# Mutating a minibinder against ADP-ribose pyrophosphatase

The target is ADP-ribose pyrophosphatase from Bacillota, an enzyme that hydrolyses ADP-ribose. The site spans several strands, neighbouring loops and the start of a helix, and a 69-residue minibinder meets it mainly with its third strand and first helix.

Target sequence: MRRDNLVQEWSAGGIIFYGERVLVLSNHRGDTVFPKGHLEVGETPEQAALREVEEEAGIRPEIVSPLGTTEYEFYLPVDRTRRHKTVHWYLMKARDAVVKCDGYEIRSGRYISVTEALRLLTYDLDREKLNMAQEVWLRNRNIN

Starting binder: MKPRYPPWVRSRHDPATFIYYVLAQDSNGDIYEMSGGGSAKDLIHAALDEFGDFLSDSIKAEFLRVLAQ

Co-folded model of the target and the binder:
Amino acid sequence: MRRDNLVQEWSAGGIIFYGERVLVLSNHRGDTVFPKGHLEVGETPEQAALREVEEEAGIRPEIVSPLGTTEYEFYLPVDRTRRHKTVHWYLMKARDAVVKCDGYEIRSGRYISVTEALRLLTYDLDREKLNMAQEVWLRNRNIN
Amino acid sequence: MKPRYPPWVRSRHDPATFIYYVLAQDSNGDIYEMSGGGSAKDLIHAALDEFGDFLSDSIKAEFLRVLAQ
């Protein structure tokens, strides 16, 4: 097994609710995604998730709970590395509905209904995480 | 009729694990690989995210064609 070249990549992101709406972002490729990015040296996944949400969407939410991870591996022949990427996901609560995107990697962001987000999200894994997030969110809010 | 995948999009069937692979070969013959959980379409999206900039426009167009199925 060729694990001596395995490079670990760590990222963290947030699924952020304001009321019954969830934040989605649109990137330059037109993908509909949640905010996420790489951990910096010395960060916990929680710290990275909060920083990336602020950088990409201009908001400072609070973490409600973890939502687990997503993982995949890829190989880059340019540097002959195999990379294992782990994304730590967190359910978050926004303090208000204001969104201010970075304008470079992220073109826009908005709060939409969960039903609409499930239709628009580009990745099936993000839809799975949104379903988990909504279940936790409804329990924590005691919604009828 | 089942979807036809190009030779750079494959599934490997292993009785112990069910793992999808996305393979892309550039004009120099170098092979990019993506594997993991989720659907084959998820892996194609992740491949575009992680190494799409290294791929020719024709390979990216083929990925997009597969995603449209």
């Amino acid at each position: 097994m060729r694990r001596d070249n395995l490079v670990q990549e760590w990222s963290a992101g947030g699924i952020i609710f304001y009321g019954e709406r969830v934040l989605v972002l649109s990137n330059h490729r037109g993908d509909t995604v949640f905010p996420k990015g790489h951990l910096e040296v010395g960060e916990t996944p929680e710290q990275a998730a909060l920083r990336e949400v602020e950088e990409e969407a201009g908001i400072r939410p609070e973490i409600v709970s973890p939502l687990g991870t997503t993982e995949y591996e890829f190989y880059l022949p340019v540097d002959r590395t195999r990379r294992h990427k782990t994304v730590h996901w967190y359910l978050m609560k926004a303090r208000d509905a204001v969104v201010k995107c970075d304008g470079y990697e992220i073109r826009s962001g908005r709060y939409i209904s969960v039903t609409e987000a499930l239709r628009l999200l580009t990745y099936d894994l993000d839809r799975e995480k949104l379903n988990m997030a909504q279940e936790v969110w409804l329990r924590n809010r005691n919604i009828n | 009729m089942k979807p036809r995948y190009p030779p750079w999009v494959r599934s490997r069937h292993d009785p112990a694990t069910f793992i999808y692979y996305v393979l892309a070969q550039d004009s120099n013959g170098d092979i990019y690989e993506m594997s993991g959980g989720g659907s084959a379409k998820d892996l194609i999206h992740a491949a575009l995210d992680e190494f799409g900039d290294f791929l020719s426009d024709s390979i990216k167009a083929e990925f997009l064609r597969v995603l449209a199925q």

All structures and outcomes here are computed predictions, unverified by experiment. Each variant adds one mutation to the template, the best design so far, and is compared with it.

## The binder's third strand and adjoining loop

Problem: The binder's Ile31 only grazes the target's Tyr75 and Pro77. Would valine in place of Ile31 be predicted to mature affinity?

Solution: No, predicted affinity stays flat, and the template is unchanged. Valine makes the same glancing contacts, so the missing methyl group probably contributes little.

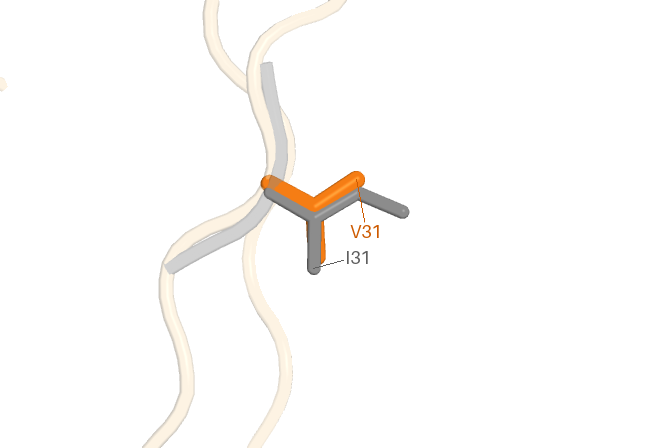
Valine in place of Ile31, with the old side chain gray and the new one orange; target residues, blue in other close-ups, are too distant to appear. Dashes in these pictures mark polar contacts in a single prediction; the description keeps to bonds found in a majority of the models.

Problem: The binder's loop residue Gly37 just brushes the target's Glu71. Is the variant with arginine in place of Gly37 predicted to bind more strongly?

Solution: Yes, it is predicted to bind far more strongly and becomes the template. Arginine only skims the target's Glu71, Tyr72 and Leu125, which hardly explains so large a gain. The binder may settle differently: among other shifts, its His45 gains a hydrogen bond to target Tyr123 and its Ala46 meets target Phe74.

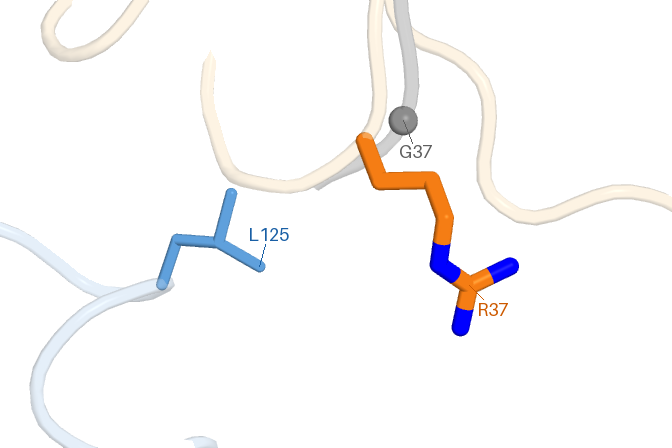
Arginine in place of Gly37, with target Leu125.

## The far end of the binder's first helix

Problem: The binder's Glu50 forms a salt bridge with the target's Lys85 and a hydrogen bond with its His38. What would you expect isoleucine in place of Glu50 to do to binding?

Solution: The prediction is weaker binding, so glutamate stays. Isoleucine rests against target Phe74 and Lys85, but this nonpolar contact apparently cannot replace the charge pair.

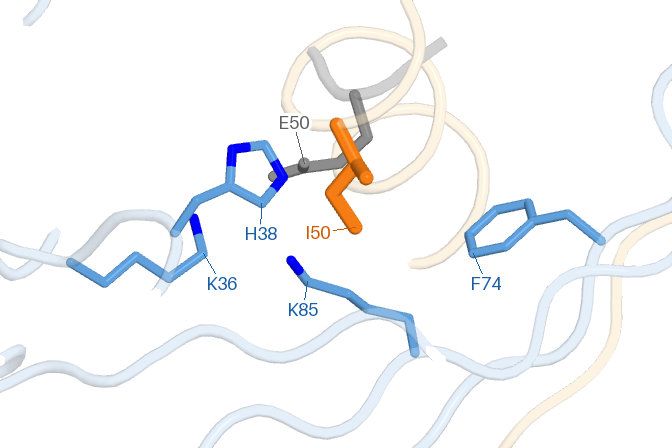
Isoleucine in place of Glu50, with target Lys36, His38, Phe74 and Lys85.

Problem: Does arginine in place of Glu50, the same partner of target His38 and Lys85, do anything to predicted binding?

Solution: Yes, it weakens predicted binding and is set aside. Arginine still hydrogen-bonds to target His38, but puts a positive charge beside target Lys85, probably turning attraction into repulsion.

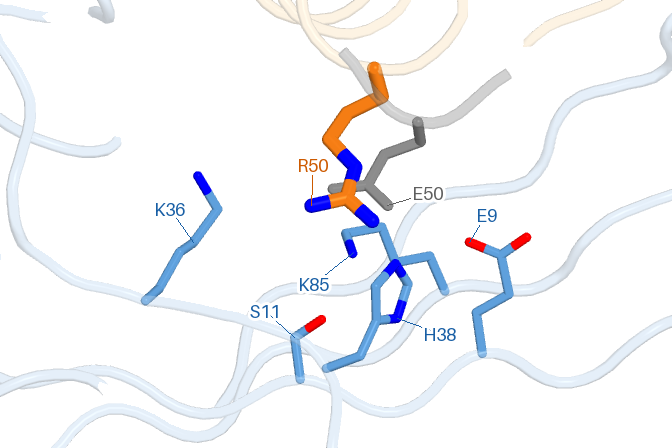
Arginine in place of Glu50, with target Glu9, Ser11, Lys36, His38 and Lys85.

Problem: The binder's Phe51 nestles among the target's Glu9, Phe74, Leu76 and Arg83. Would tyrosine in place of Phe51 count as affinity-maturing in the model?

Solution: Yes, modelled affinity improves, and this variant becomes the template. The ring keeps its neighbours and adds a hydrogen bond to target Glu9. The hydroxyl likely suits this spot because a carboxylate borders the hydrophobic patch.

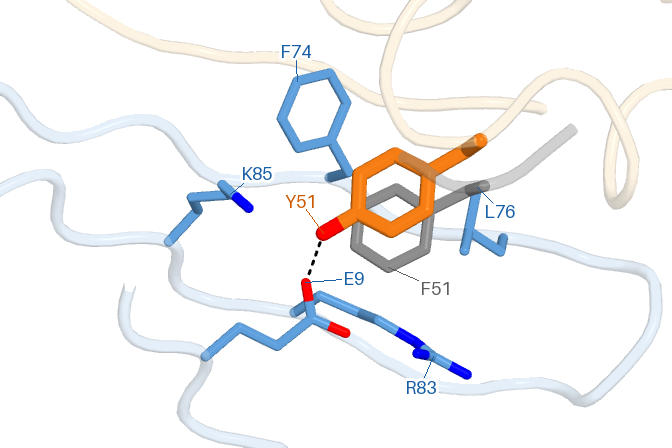
Tyrosine in place of Phe51, with target Glu9, Phe74, Leu76, Arg83 and Lys85.

Problem: The binder's Phe54 lies against the target's Leu76, Val78, Asp79 and Arg83. Is the variant with leucine in place of Phe54 predicted to bind more strongly?

Solution: No, predicted binding is comparable, and the template keeps phenylalanine. Leucine retains only target Leu76 and Val78, suggesting that these hydrophobic contacts are the useful ones here.

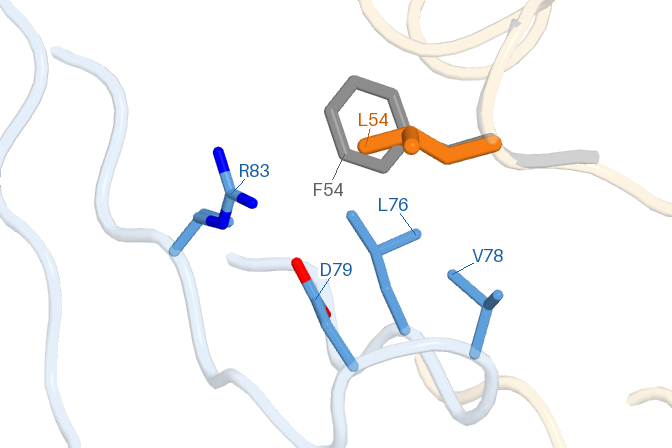
Leucine in place of Phe54, with target Leu76, Val78, Asp79 and Arg83.

Problem: The binder's Leu48 leans on Arg29 in a target loop. What should we expect phenylalanine in place of Leu48 to do to binding strength?

Solution: It is expected to weaken binding, so leucine remains. The ring scarcely reaches target Arg29, and hydrogen bonds from binder His45 to that arginine and from binder Asp49 to target Tyr123 disappear. A rigid, bulkier side chain may fit this edge less well.

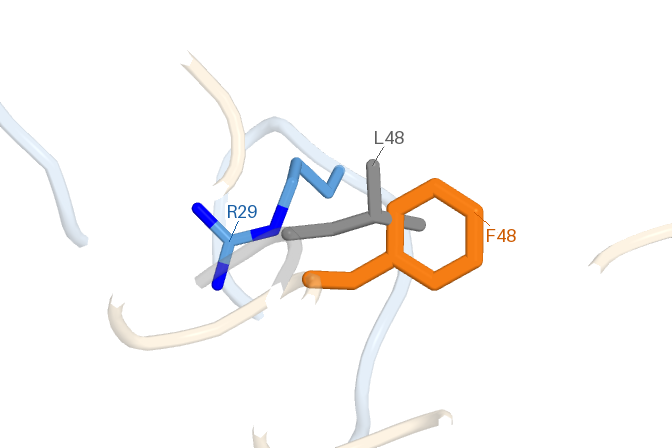
Phenylalanine in place of Leu48, with target Arg29.

Problem: The binder's Tyr51 hydrogen-bonds to the target's Glu9 and touches its Phe74, Leu76 and Arg83. Does glutamate in place of Tyr51 affect computed binding at all?

Solution: Yes, computed binding weakens, and tyrosine stays. Glutamate still touches target Phe74 and Leu76, but sets a negative charge near target Glu9. Repulsion and the loss of the ring probably both count.

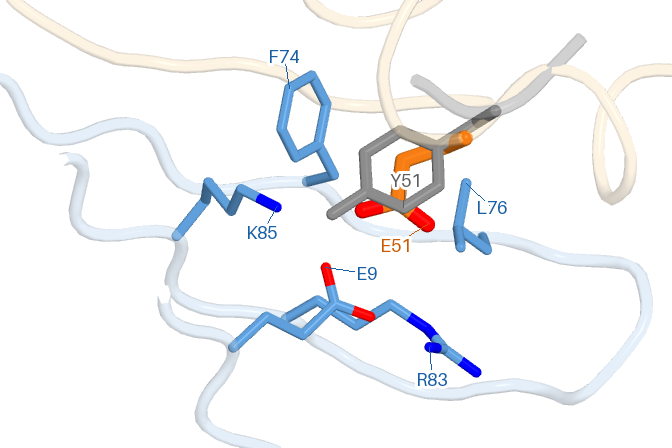
Glutamate in place of Tyr51, with target Glu9, Phe74, Leu76, Arg83 and Lys85.

## Along the face of the first helix

Problem: The binder's Asp42 touches the target's Tyr123 and hydrogen-bonds to the backbone of its Asp124 and Leu125, though the two aspartates share a charge. Would lysine in place of Asp42 be predicted to mature affinity?

Solution: No, it erodes predicted affinity and is dropped. Lysine forms a salt bridge with target Glu128 but gives up the backbone bonds. Aspartate probably caps the start of the target helix by accepting hydrogen bonds from exposed amides, which lysine cannot do.

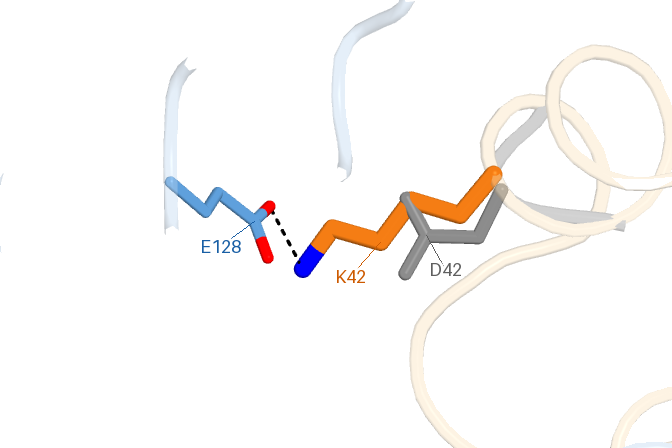
Lysine in place of Asp42, with target Glu128 and the old binder laid onto the new pose.

Problem: In the current template, which carries Tyr51, the binder's Glu50 pairs with the target's Lys36 and Lys85. Is arginine in place of Glu50 predicted to give stronger binding in this setting?

Solution: No, the variant is predicted to bind more weakly and is not kept. Arginine forms a salt bridge with target Glu9 and a hydrogen bond with target His38, yet remains near target Lys85. That like charge and the lost lysine pairings seem to outweigh the gains.

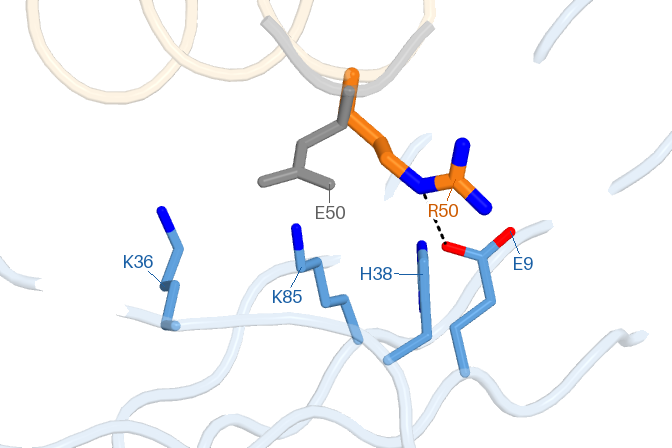
Arginine in place of Glu50, with target Glu9, Lys36, His38 and Lys85.

Problem: The binder's Ala47 sits against the target's Phe74. What, if anything, would you expect asparagine in place of Ala47 to do to binding?

Solution: Binding is expected to weaken, so alanine stays. Asparagine also touches target Phe74, but its amide gains no hydrogen bond to the target. A larger, polar group is probably costly against this ring.

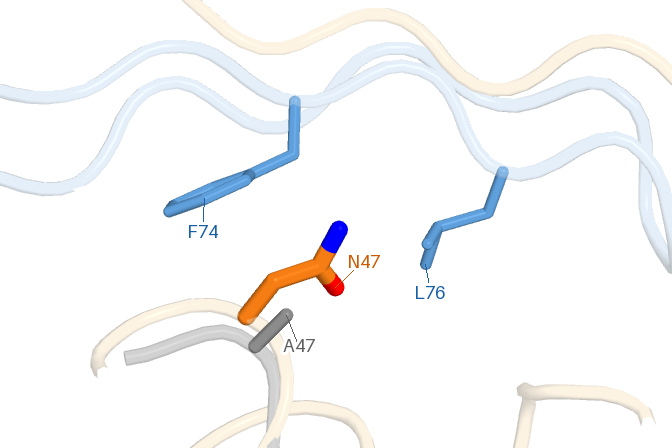
Asparagine in place of Ala47, with target Phe74 and Leu76.

Problem: The binder's Tyr51 spans the target's Glu9, Phe74, Leu76 and Arg83. Does arginine in place of Tyr51 make any difference to modelled binding?

Solution: Yes, modelled binding weakens, and the template stands. Arginine pairs with target Glu9 and touches target Leu76, but loses the target's Phe74 and approaches its positive Arg83. With both charges nearby, a neutral aromatic ring seems to fit better than an acid or a base.

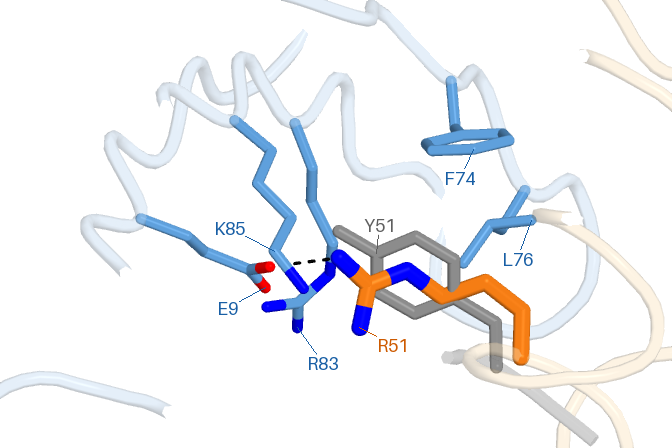
Arginine in place of Tyr51, with target Glu9, Phe74, Leu76, Arg83 and Lys85.

## Across the binder's strand and both helices

Problem: The binder's strand residue Ile31 lies at the fringe of the target's Tyr75 and Pro77. Would tryptophan in place of Ile31 be considered affinity-maturing in the prediction?

Solution: No, predicted affinity falls, and isoleucine remains. Tryptophan makes the same faint contacts, while hydrogen bonds from binder Ser39 to target Asp124 and from binder His45 to target Tyr123 vanish. Local contacts do not explain this, though the extra bulk may shift the binder.

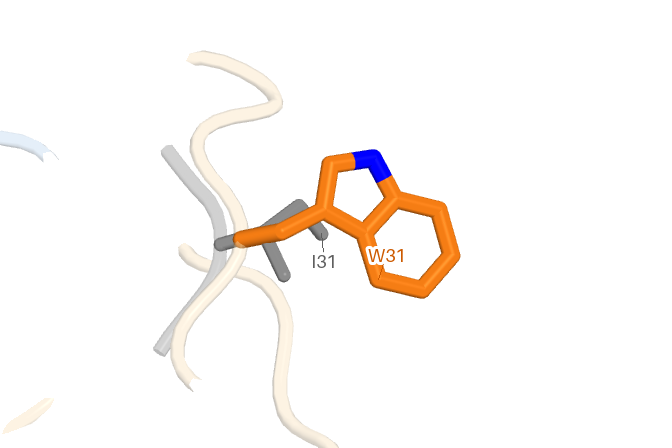
Tryptophan in place of Ile31, with no target residue near enough to draw.

Problem: Leu67, in the binder's second helix, has no lasting contact with the target. Is the variant with histidine in place of Leu67 predicted to bind more strongly?

Solution: No, it is predicted to bind more weakly and is left behind. Histidine hydrogen-bonds to target Asp31 and Tyr123, but binder Ser39 loses its bond to target Asp124 and binder His45 leaves target Thr122. The new bonds may come at the expense of the existing fit.

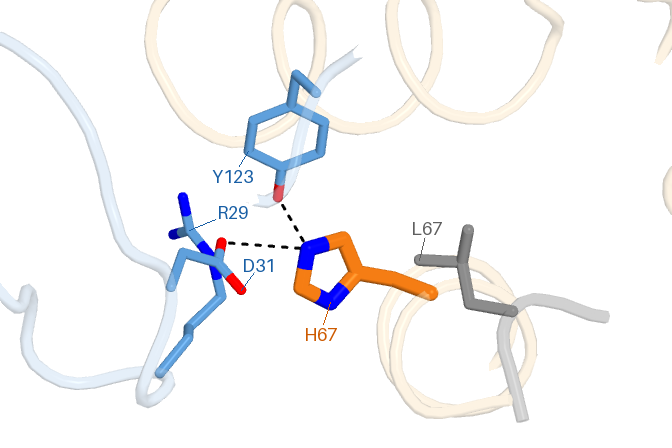
Histidine in place of Leu67, with target Arg29, Asp31 and Tyr123.

Problem: The binder's strand residue Tyr32 rests on the target's Pro77. What effect on binding would you expect from phenylalanine in place of Tyr32?

Solution: Predicted binding is far weaker, so tyrosine stays. Phenylalanine touches more of the target, from Phe74 through Pro77, yet binder Ser39 and His45 lose hydrogen bonds across the interface. Removing the hydroxyl may reposition the binder, but the contacts leave the size of the drop unexplained.

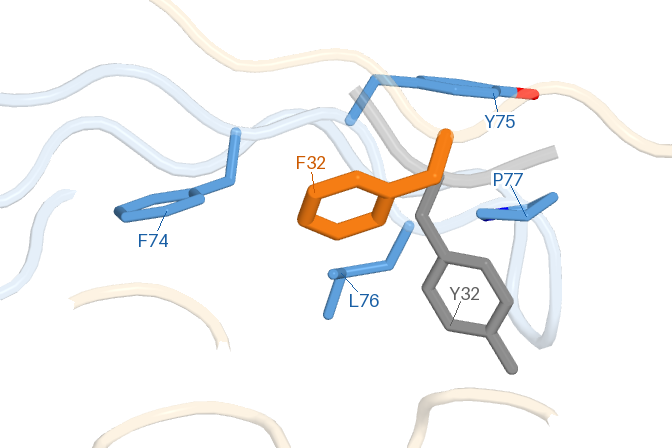
Phenylalanine in place of Tyr32, with target Phe74, Tyr75, Leu76 and Pro77.

Problem: In the first helix, the binder's Asp42 bonds to the backbone of target Asp124 and Leu125. Does glutamate in place of Asp42 change predicted binding at all?

Solution: Yes, it weakens predicted binding, and aspartate is retained. Glutamate keeps the bond to target Leu125, but both it and binder Ser39 lack the bonds to target Asp124. Capping this helix apparently depends on length as well as charge.

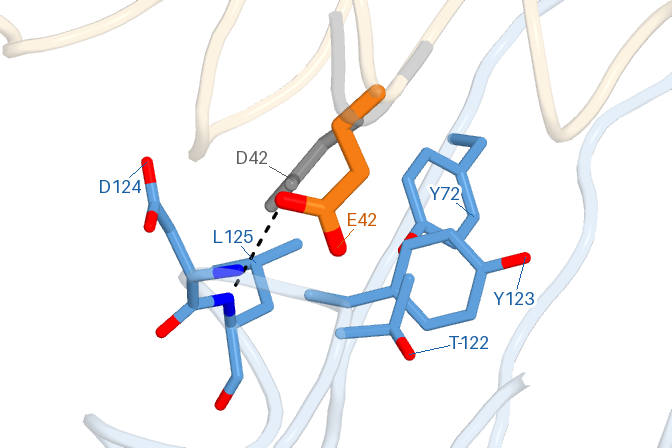
Glutamate in place of Asp42, with target Tyr72, Thr122, Tyr123, Asp124 and Leu125.

Problem: Leu64, in the binder's second helix, only grazes the target's Arg29. Would glutamate in place of Leu64 be predicted to mature affinity?

Solution: Yes, predicted affinity improves, and the mutation joins the template. Glutamate forms a salt bridge with target Arg29, probably more than repaying the lost hydrogen bond between that arginine and binder His45. Binder Arg37 also settles against target Leu125.

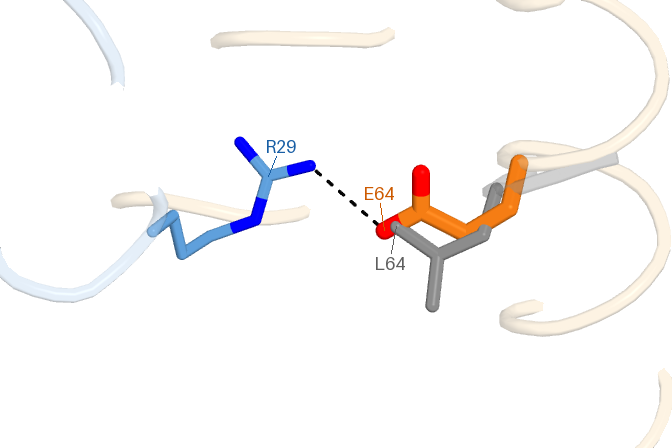
Glutamate in place of Leu64, with target Arg29.

## The whole interface

The best design carries arginine in place of Gly37, tyrosine in place of Phe51 and glutamate in place of Leu64. It is predicted to bind far better than the start, and its interface is modelled with confidence.

Final binder: MKPRYPPWVRSRHDPATFIYYVLAQDSNGDIYEMSGRGSAKDLIHAALDEYGDFLSDSIKAEFERVLAQ

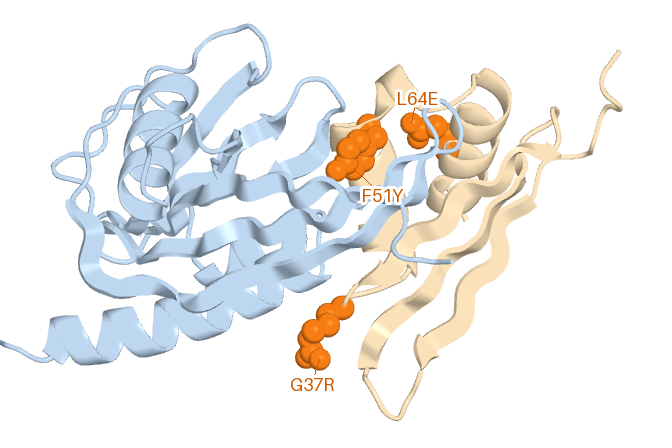
The final complex, with the target pale blue, the binder pale orange and the side chains that differ from the start as orange spheres.

The predictions favor a binder that pairs strands with the target, its Glu33 and Ser35 bonding backbone to backbone with target Tyr75 and Glu73, and lays a helix over target Phe74 and Leu76. On that helix they favor a small nonpolar residue at 47, leucine at 48, a tyrosine at 51 that reaches target Glu9, and either phenylalanine or leucine at 54.

Around this core they favor acidic binder residues: a short aspartate at 42 for the target helix backbone, glutamate at 50 for target Lys36 and Lys85, and glutamate at 64 for target Arg29. Binder Arg37 and Tyr32 are strongly preferred over the alternatives compared, for less clear reasons.

On the binder, the predictions argue against positive charge at 42 or 50, either charge at 51, large rings at 31 or 48, and histidine at 67. They also caution against chasing a new contact when it costs established hydrogen bonds around target Tyr123 and Asp124.